User: A tryptophan sits among other aromatic side chains on the strands of my target, the protease inhibitor Inh from Rhodobacterales. How does my nanobody meet this site?

Target: MMRCLVACLICAATPLWAEEPLDGAAFEARVTGKTLTFQVQGQSYGAEQYLPGRRVIWAFDGGPCHAGHWFEPDPGRICFRYDHDPGDLQCWAFFDDGGQLRARFEGALPQDDLIEARRSPVPLACPGPDVGV

Starting nanobody: QVQLVESGGGLAKPGGSLRLSCVATGTISNAISVGWYRQAPGKDRELVAEIKLLVFKKYADSVKGRFTISRDDAKNAVYLQMSDLKSEDTAVYYCNIKIPRDDYSYGDYDDYWGQGTRVTVSS

The two are predicted to dock like this:
């Protein structure tokens, strides 16, 4: 008694997560306790340290460190407010692109997306005493 | 103090192209924002295009797909490539750059403007 099992159609094609932005909980789980470096079009752009309590420390490549925090006003919309410029709210969509984060600035062109280049538990190296004050 | 010198304005026909240039007298590599604004007679100055947070290009809806902003930090320059020009693009175009002050304790940018370059698109 030979039975060929048709092994088709049980695995529903689940969409890859690369096309849907991370929500705040997924983003938080991915980044908290890490320092991420970002590139744009293959050039070093900056680094962000993610701290507990949705706190961040950002530096542009070669620039000073800036403290701030992030929040999620709408699902998949991750917004940052930095202490040095509290009137300037920066909002992003974050995508999981094959294990790397890809960040799209709200209203910007997709070809300008940030790509995660490195992820490390090592704190961001900030010169001078002005960080966080 | 940074000074901005715009050039490349002039007369164009509908469907034509112009390239505006804005050259700074000092380094602009730390400029957090660079942009082009325009003002038509009897209208308020409006944003045309900007590069925000060093790299992110944003455009007014009326120019999307026709205009391209770029910067060349080695030349201390900002450009606006204008293609498929229309009569409603007629305006004085102003270059703007925002440079963080050395002392971030004030939370401000130094805001620099050019004197403008006129673009006329005659039907």
């Amino acid at each position: 008694m030979m039975r060929c099992l048709v092994a088709c159609l049980i695995c529903a094609a689940t969409p890859l997560w690369a096309e849907e932005p991370l929500d705040g909980a997924a983003f938080e789980a991915r980044v908290t306790g890490k320092t991420l470096t970002f590139q744009v079009q293959g050039q070093s752009y900056g680094a962000e340290q993610y701290l507990p309590g949705r706190r961040v420390i950002w530096a542009f490549d070669g620039g000073p460190c800036h403290a701030g925090h992030w929040f999620e006003p709408d699902p998949g919309r991750i917004c940052f407010r930095y202490d040095h410029d509290p009137g300037d709210l920066q909002c992003w969509a974050f995508f999981d692109d094959g294990g790397q984060l890809r960040a799209r600035f709200e209203g910007a062109l997709p070809q300008d997306d940030l790509i995660e280049a490195r992820r490390s538990p090592v704190p961001l190296a900030c010169p001078g005493p002005d960080v966080g004050v | 103090q940074v000074q901005l010198v715009e050039s490349g304005g002039g007369l164009a026909k509908p469907g034509g192209s112009l390239r505006l240039s804005c050259v700074a007298t000092g380094t602009i590599s730390n400029a957090i924002s660079v942009g082009w604004y325009r003002q038509a007679p009897g209208k308020d100055r409006e944003l045309v295009a900007e590069i925000k947070l060093l790299v992110f290009k944003k455009y007014a809806d009326s120019v999307k797909g026709r205009f391209t902003i770029s910067r060349d930090d080695a030349k201390n320059a900002v450009y606006l490539q204008m293609s498929d020009l229309k009569s409603e693009d007629t305006a004085v175009y102003y270059c703007n750059i925002k440079i963080p002050r050395d002392d971030y304790s004030y939370g401000d940018y130094d805001d620099y403007w050019g004197q403008g370059t006129r673009v006329t698109v005659s039907s």

Advisor: Numbering sequentially along each chain, the binder's CDR2 lies against target Y45, F60, F105 and that tryptophan, W92, while CDR3 reaches target H84 and D85. Every structure and outcome here is computed, with no assay behind it.

User: Is binding lower or higher after K52Y and L54V?

Advisor: Much lower, the prediction says. In CDR2, K52 forms a salt bridge with target D88 and touches target F105, while L54 rests on target F60. The variant has no reliable pose. Losing the charge pair may matter, but the substitutions cannot be separated.

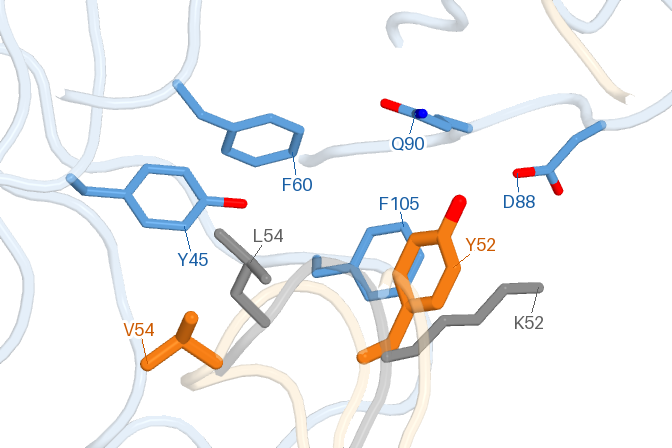
K52Y and L54V, overlaid on the earlier pose near target F60, D88 and F105, with old side chains gray, new ones orange and target residues blue. Dashes in these pictures mark polar contacts in a single prediction; the discussion ignores those that don't recur across predictions.

User: Are L53A and L54S tolerated without loss of affinity?

Advisor: No, predicted affinity falls sharply. L53 lies against target Q90 and F105, its backbone hydrogen-bonding to target Y45. Shrinking both leucines probably strips away nonpolar packing, and no convincing complex emerges.

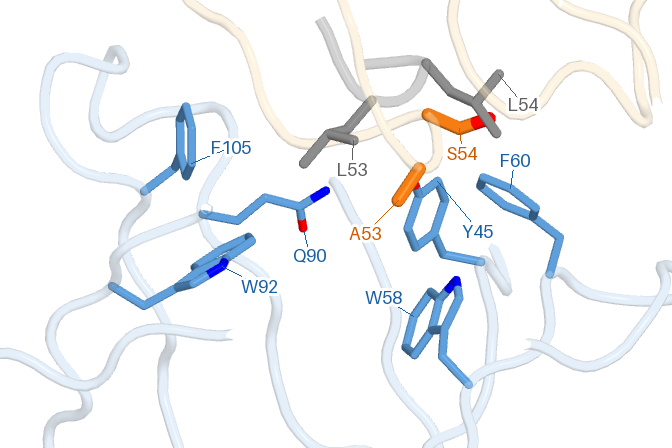
L53A and L54S near target Y45, F60, Q90 and F105.

User: I'm planning L53W and G107N. What happens?

Advisor: Predicted binding decreases greatly, with the pose unresolved. Tryptophan may crowd the leucine's space, or asparagine may disturb CDR3 where the glycine grazes target H84 and D85.

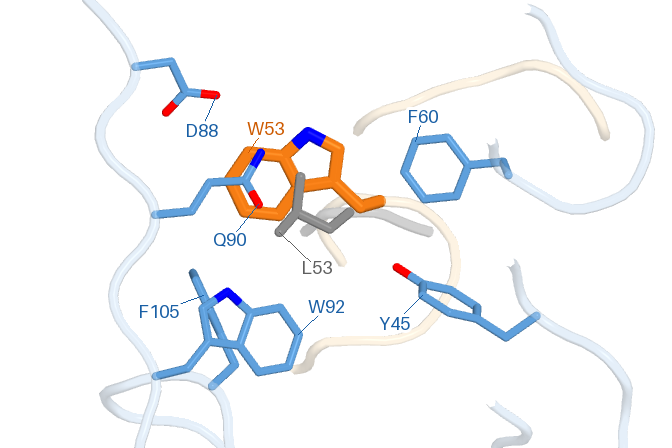
L53W near target Y45, Q90, W92 and F105.

User: Is binding diminished with K58R and Y109R?

Advisor: No, it is predicted to be enhanced. In CDR2, R58 keeps the lysine's contacts with target F105, G107 and the E106 backbone, adding A108. In CDR3, R109 trades a hydrogen bond to target D85 for salt bridges with D85 and D88, plausibly suiting that acidic loop. Both substitutions enter the running best.

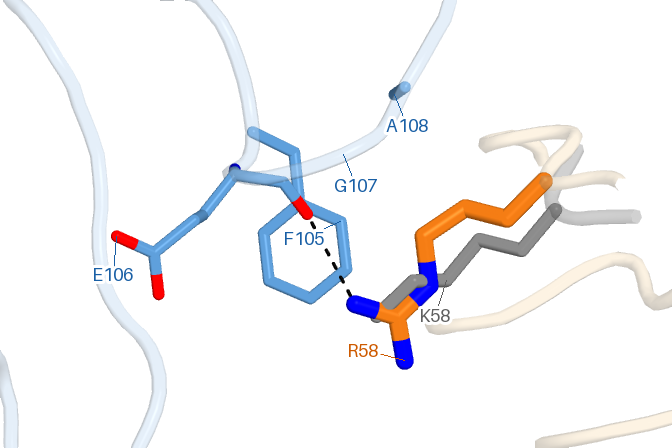
K58R beside target F105, E106, G107 and A108.

User: Should I expect L53F and L54M to boost binding?

Advisor: No, expect a decline. M54 still touches target F60, while F53 gains F60 but loses W92. Binder CDR3 also loses contacts with target P64, D83 and D88, suggesting that the new side chains seat the binder less well.

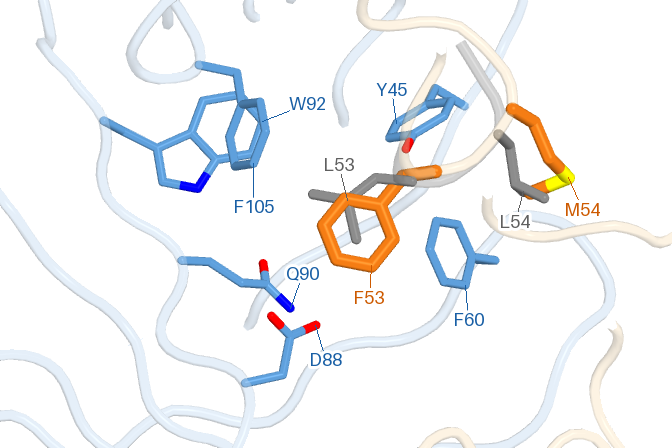
L53F and L54M near target F60, Q90, W92 and F105.

User: Explain what R58K and R109A do.

Advisor: They leave predicted binding essentially unchanged, and the running best stays. K58 makes the same contacts as arginine, while A109 gives up both salt bridges. Those bridges therefore look dispensable, and the earlier gain may owe something to removing binder Y109.

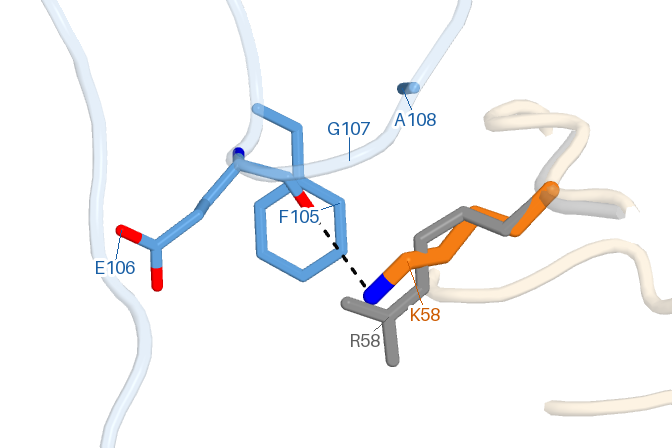
R58K beside target F105, E106, G107 and A108.

User: Is binding lower or higher after K57R?

Advisor: Far higher in the prediction. This CDR2 lysine only skims the target loop from G107 to D112. Arginine forms a salt bridge with target D112, contacts target L109, and makes backbone hydrogen bonds to both. Its broad guanidinium group probably helps fasten this loop. K57R is carried forward.

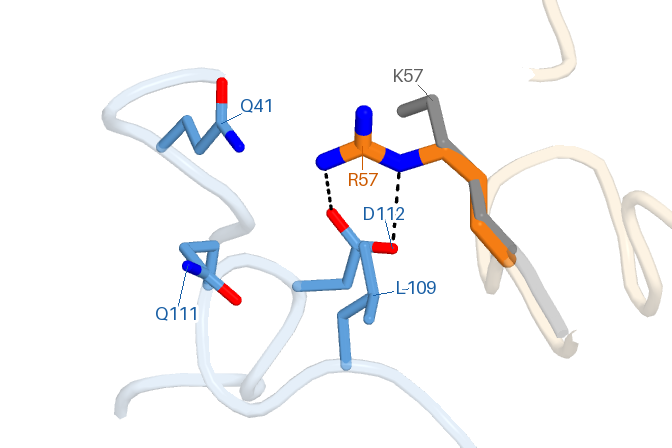
K57R near target L109, Q111 and D112.

User: Are L54R and F56Y tolerated?

Advisor: No, much of the predicted affinity is lost. R54 still touches target F60. At CDR2 position 56, tyrosine hydrogen-bonds to the target D112 backbone but drops the phenylalanine's contacts with target Y45 and L114. The pose shifts, and binder R57 loses target L109. Either added polar group may suit these greasy surfaces poorly.

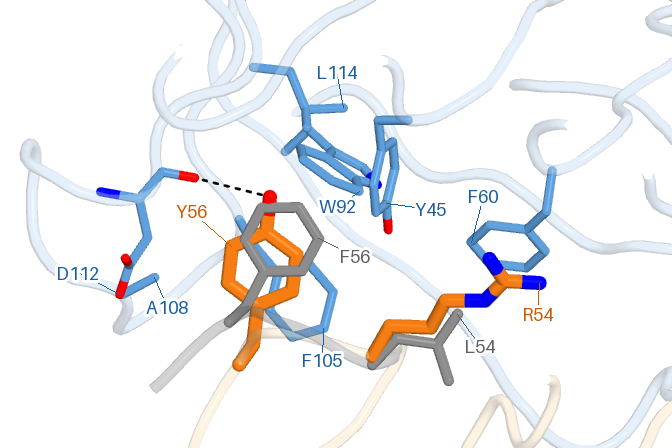
F56Y and L54R near target Y45, F60, W92 and D112.

User: I'm planning L53E and R58K. What happens?

Advisor: Binding is predicted to decrease. K58 preserves the arginine's contacts. E53 gains a hydrogen bond to target Q90 but brings negative charge close to target D88, making repulsion a plausible cause.

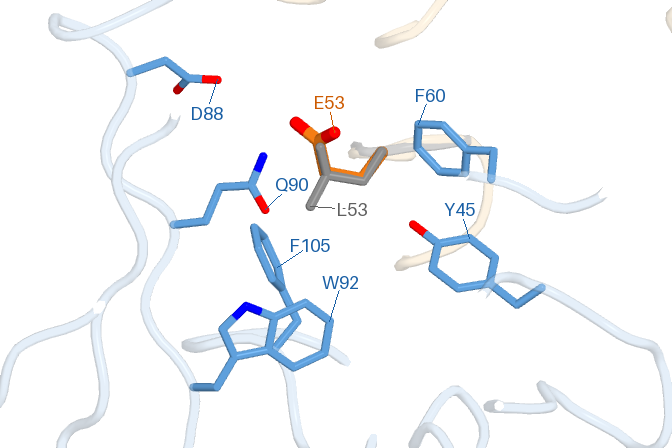
L53E near target Y45, D88 and Q90.

User: Is binding diminished in the F56S variant?

Advisor: Yes, greatly, by prediction. F56 nestles among target Y45, W92, F105, D112 and L114. Small, polar serine probably leaves this largely hydrophobic patch uncovered, and the binder finds no dependable placement.

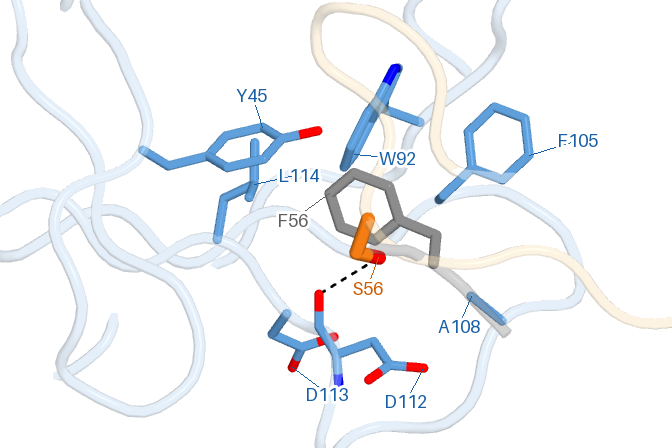
F56S near target Y45, W92, F105 and L114.

User: Should I expect F56I and S105Y to boost binding?

Advisor: Yes, a boost is predicted. I56 stays nonpolar but retains only target F105. In CDR3, Y105 lies against target H84 and P86, where serine hardly reaches H84. Binder Y59 and framework K64 gain contacts with target G107, though binder R57 loses target L109. The new ring may offset the smaller I56, but neither substitution is tested alone. Both join the running best.

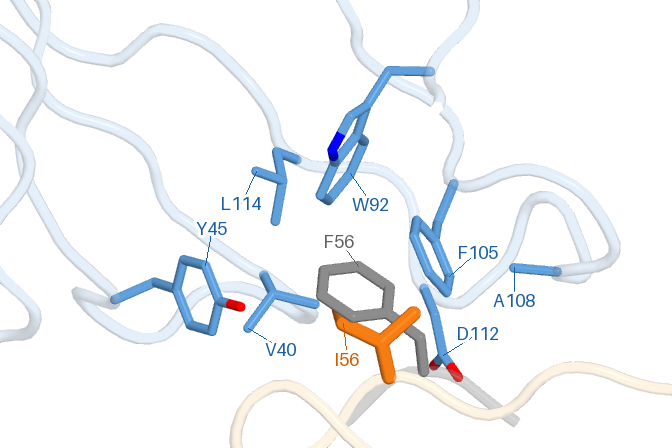
F56I near target Y45, W92, F105 and L114.

User: Explain what Y104Q does.

Advisor: It severely impairs predicted binding. This CDR3 tyrosine rests on target P64, whereas glutamine merely brushes target H84, and binder Y105 loses H84. Aromatic rings stack well against proline, so Y104 may steady the loop.

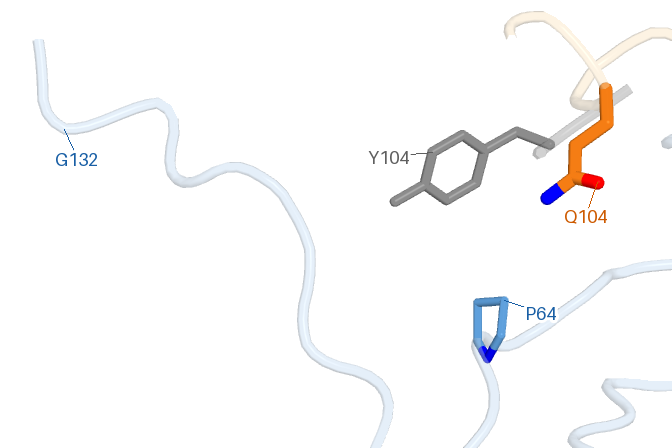
Y104Q near target P64.

User: Is binding lower or higher after I56S and R58Y?

Advisor: Predicted binding is far lower, with no trustworthy pose. Both original residues touch target F105, and R58 also covers target G107 and A108. Serine at 56 is already damaging in the earlier step, so the tyrosine's share is unknown.

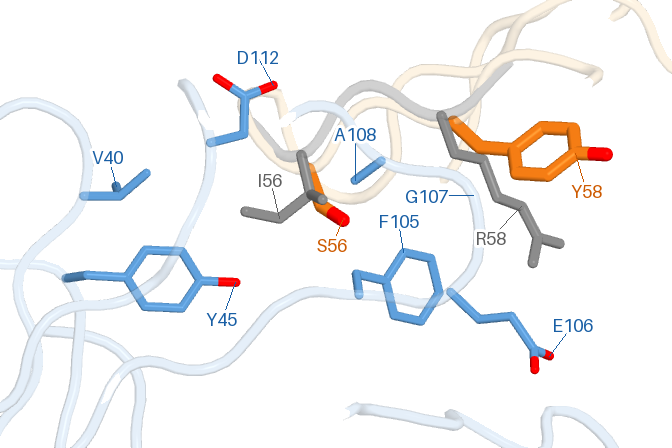
I56S and R58Y, overlaid on the earlier pose near target F105, G107 and A108.

User: Is L53P tolerated?

Advisor: No, the computed loss of affinity is large. Proline touches only target F60, giving up target Q90, W92, F105 and the backbone hydrogen bond to Y45. Its rigid ring and missing amide hydrogen probably disrupt CDR2's fit.

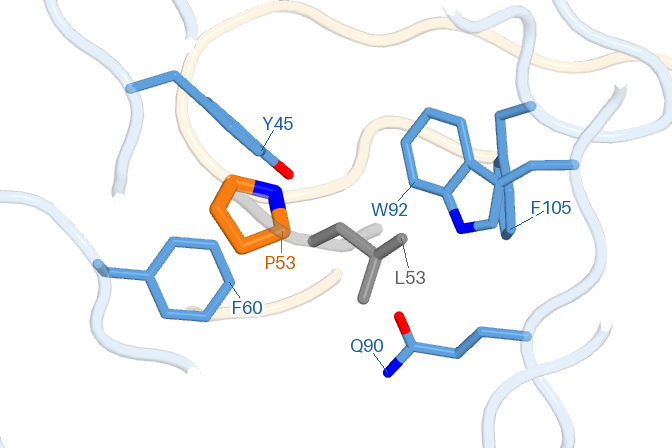
L53P near target Y45, F60, Q90 and W92.

User: I'm planning L53Q and V55L. What happens?

Advisor: Predicted binding drops steeply. Q53 hydrogen-bonds to target Y45 and Q90 but leaves W92 and F105. Nearby, L55 keeps the valine's contact with target V40 but loses Y45. Polar bonds apparently cannot replace the lost packing.

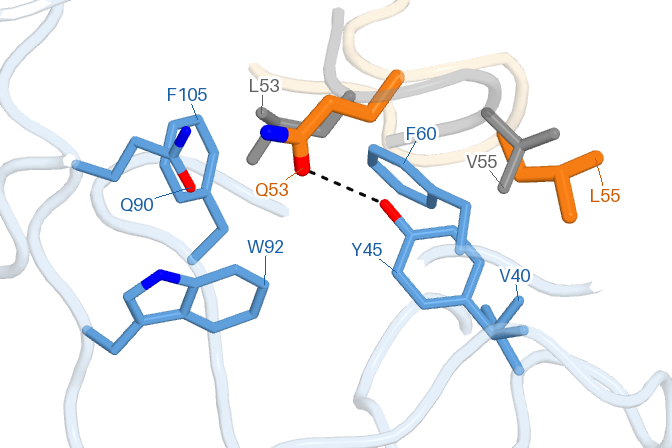
L53Q and V55L near target V40, Y45, Q90 and W92.

User: Is binding diminished in the R57I variant?

Advisor: Yes, heavily, in the model. R57 holds target D112 through a salt bridge and a backbone hydrogen bond. Isoleucine cannot pair with the charge, which may explain why no credible pose remains.

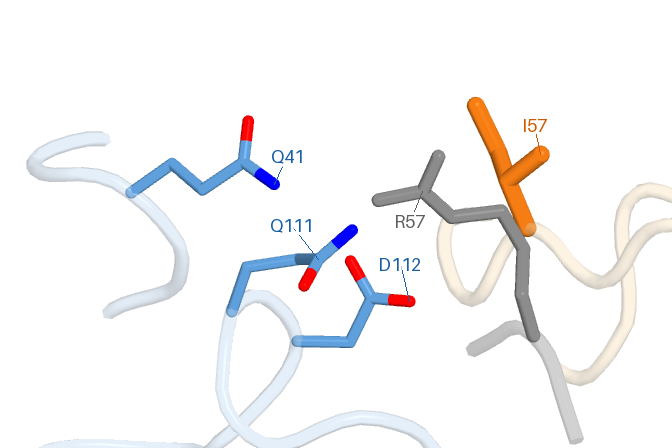
R57I near target Q41, Q111 and D112.

User: Should I expect Y59R and Y106F to boost binding?

Advisor: No, expect a large decline. In CDR2, R59 gains a salt bridge with target D112 but loses the tyrosine's contact with target L109 and backbone bond to G107. In CDR3, F106 just grazes target D83, whereas tyrosine contacts target H84 and D85 and bonds backbone to backbone with H84. The pose shifts, and either substitution could be responsible.

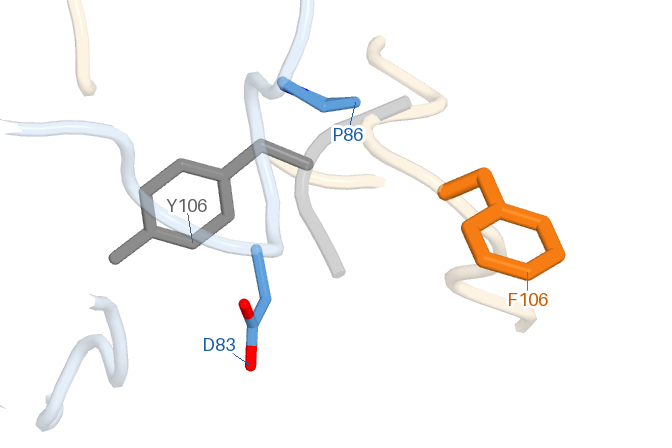
Y106F near target D83 and P86, with the old binder overlaid on the new pose.

User: Which design comes out best overall?

Advisor: The one carrying F56I, K57R, K58R, S105Y and Y109R. It is predicted to bind far better than the start, with a confidently modelled interface.

Final nanobody: QVQLVESGGGLAKPGGSLRLSCVATGTISNAISVGWYRQAPGKDRELVAEIKLLVIRRYADSVKGRFTISRDDAKNAVYLQMSDLKSEDTAVYYCNIKIPRDDYYYGDRDDYWGQGTRVTVSS

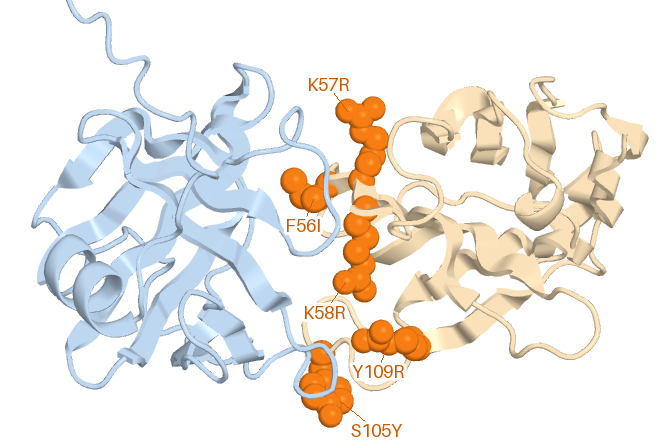
The final complex, with the target pale blue, the binder pale orange and side chains that differ from the start as orange spheres.

User: What does this target want from a binder?

Advisor: The predictions favor a nonpolar CDR2 core against the target's aromatic strands: leucine at 53, and phenylalanine or isoleucine at 56. Binder L54 and V55 complete that core, and K52 pairs with target D88, though these three are only changed alongside other positions. Arginine at 57, facing target D112, gives the clearest single gain.

Around the core, the favored design has tyrosines: binder Y104 on target P64, Y105 and Y106 along the target's H84 loop, and Y59 on target L109. Only Y104 is tested alone. Binder positions 58 and 109 look more forgiving, accepting lysine and alanine together.

The predictions disfavor proline at 53, serine at 56, isoleucine at 57, glutamine at 104 and probably negative charge near target D88. They also caution against trading nonpolar packing for an extra hydrogen bond or salt bridge.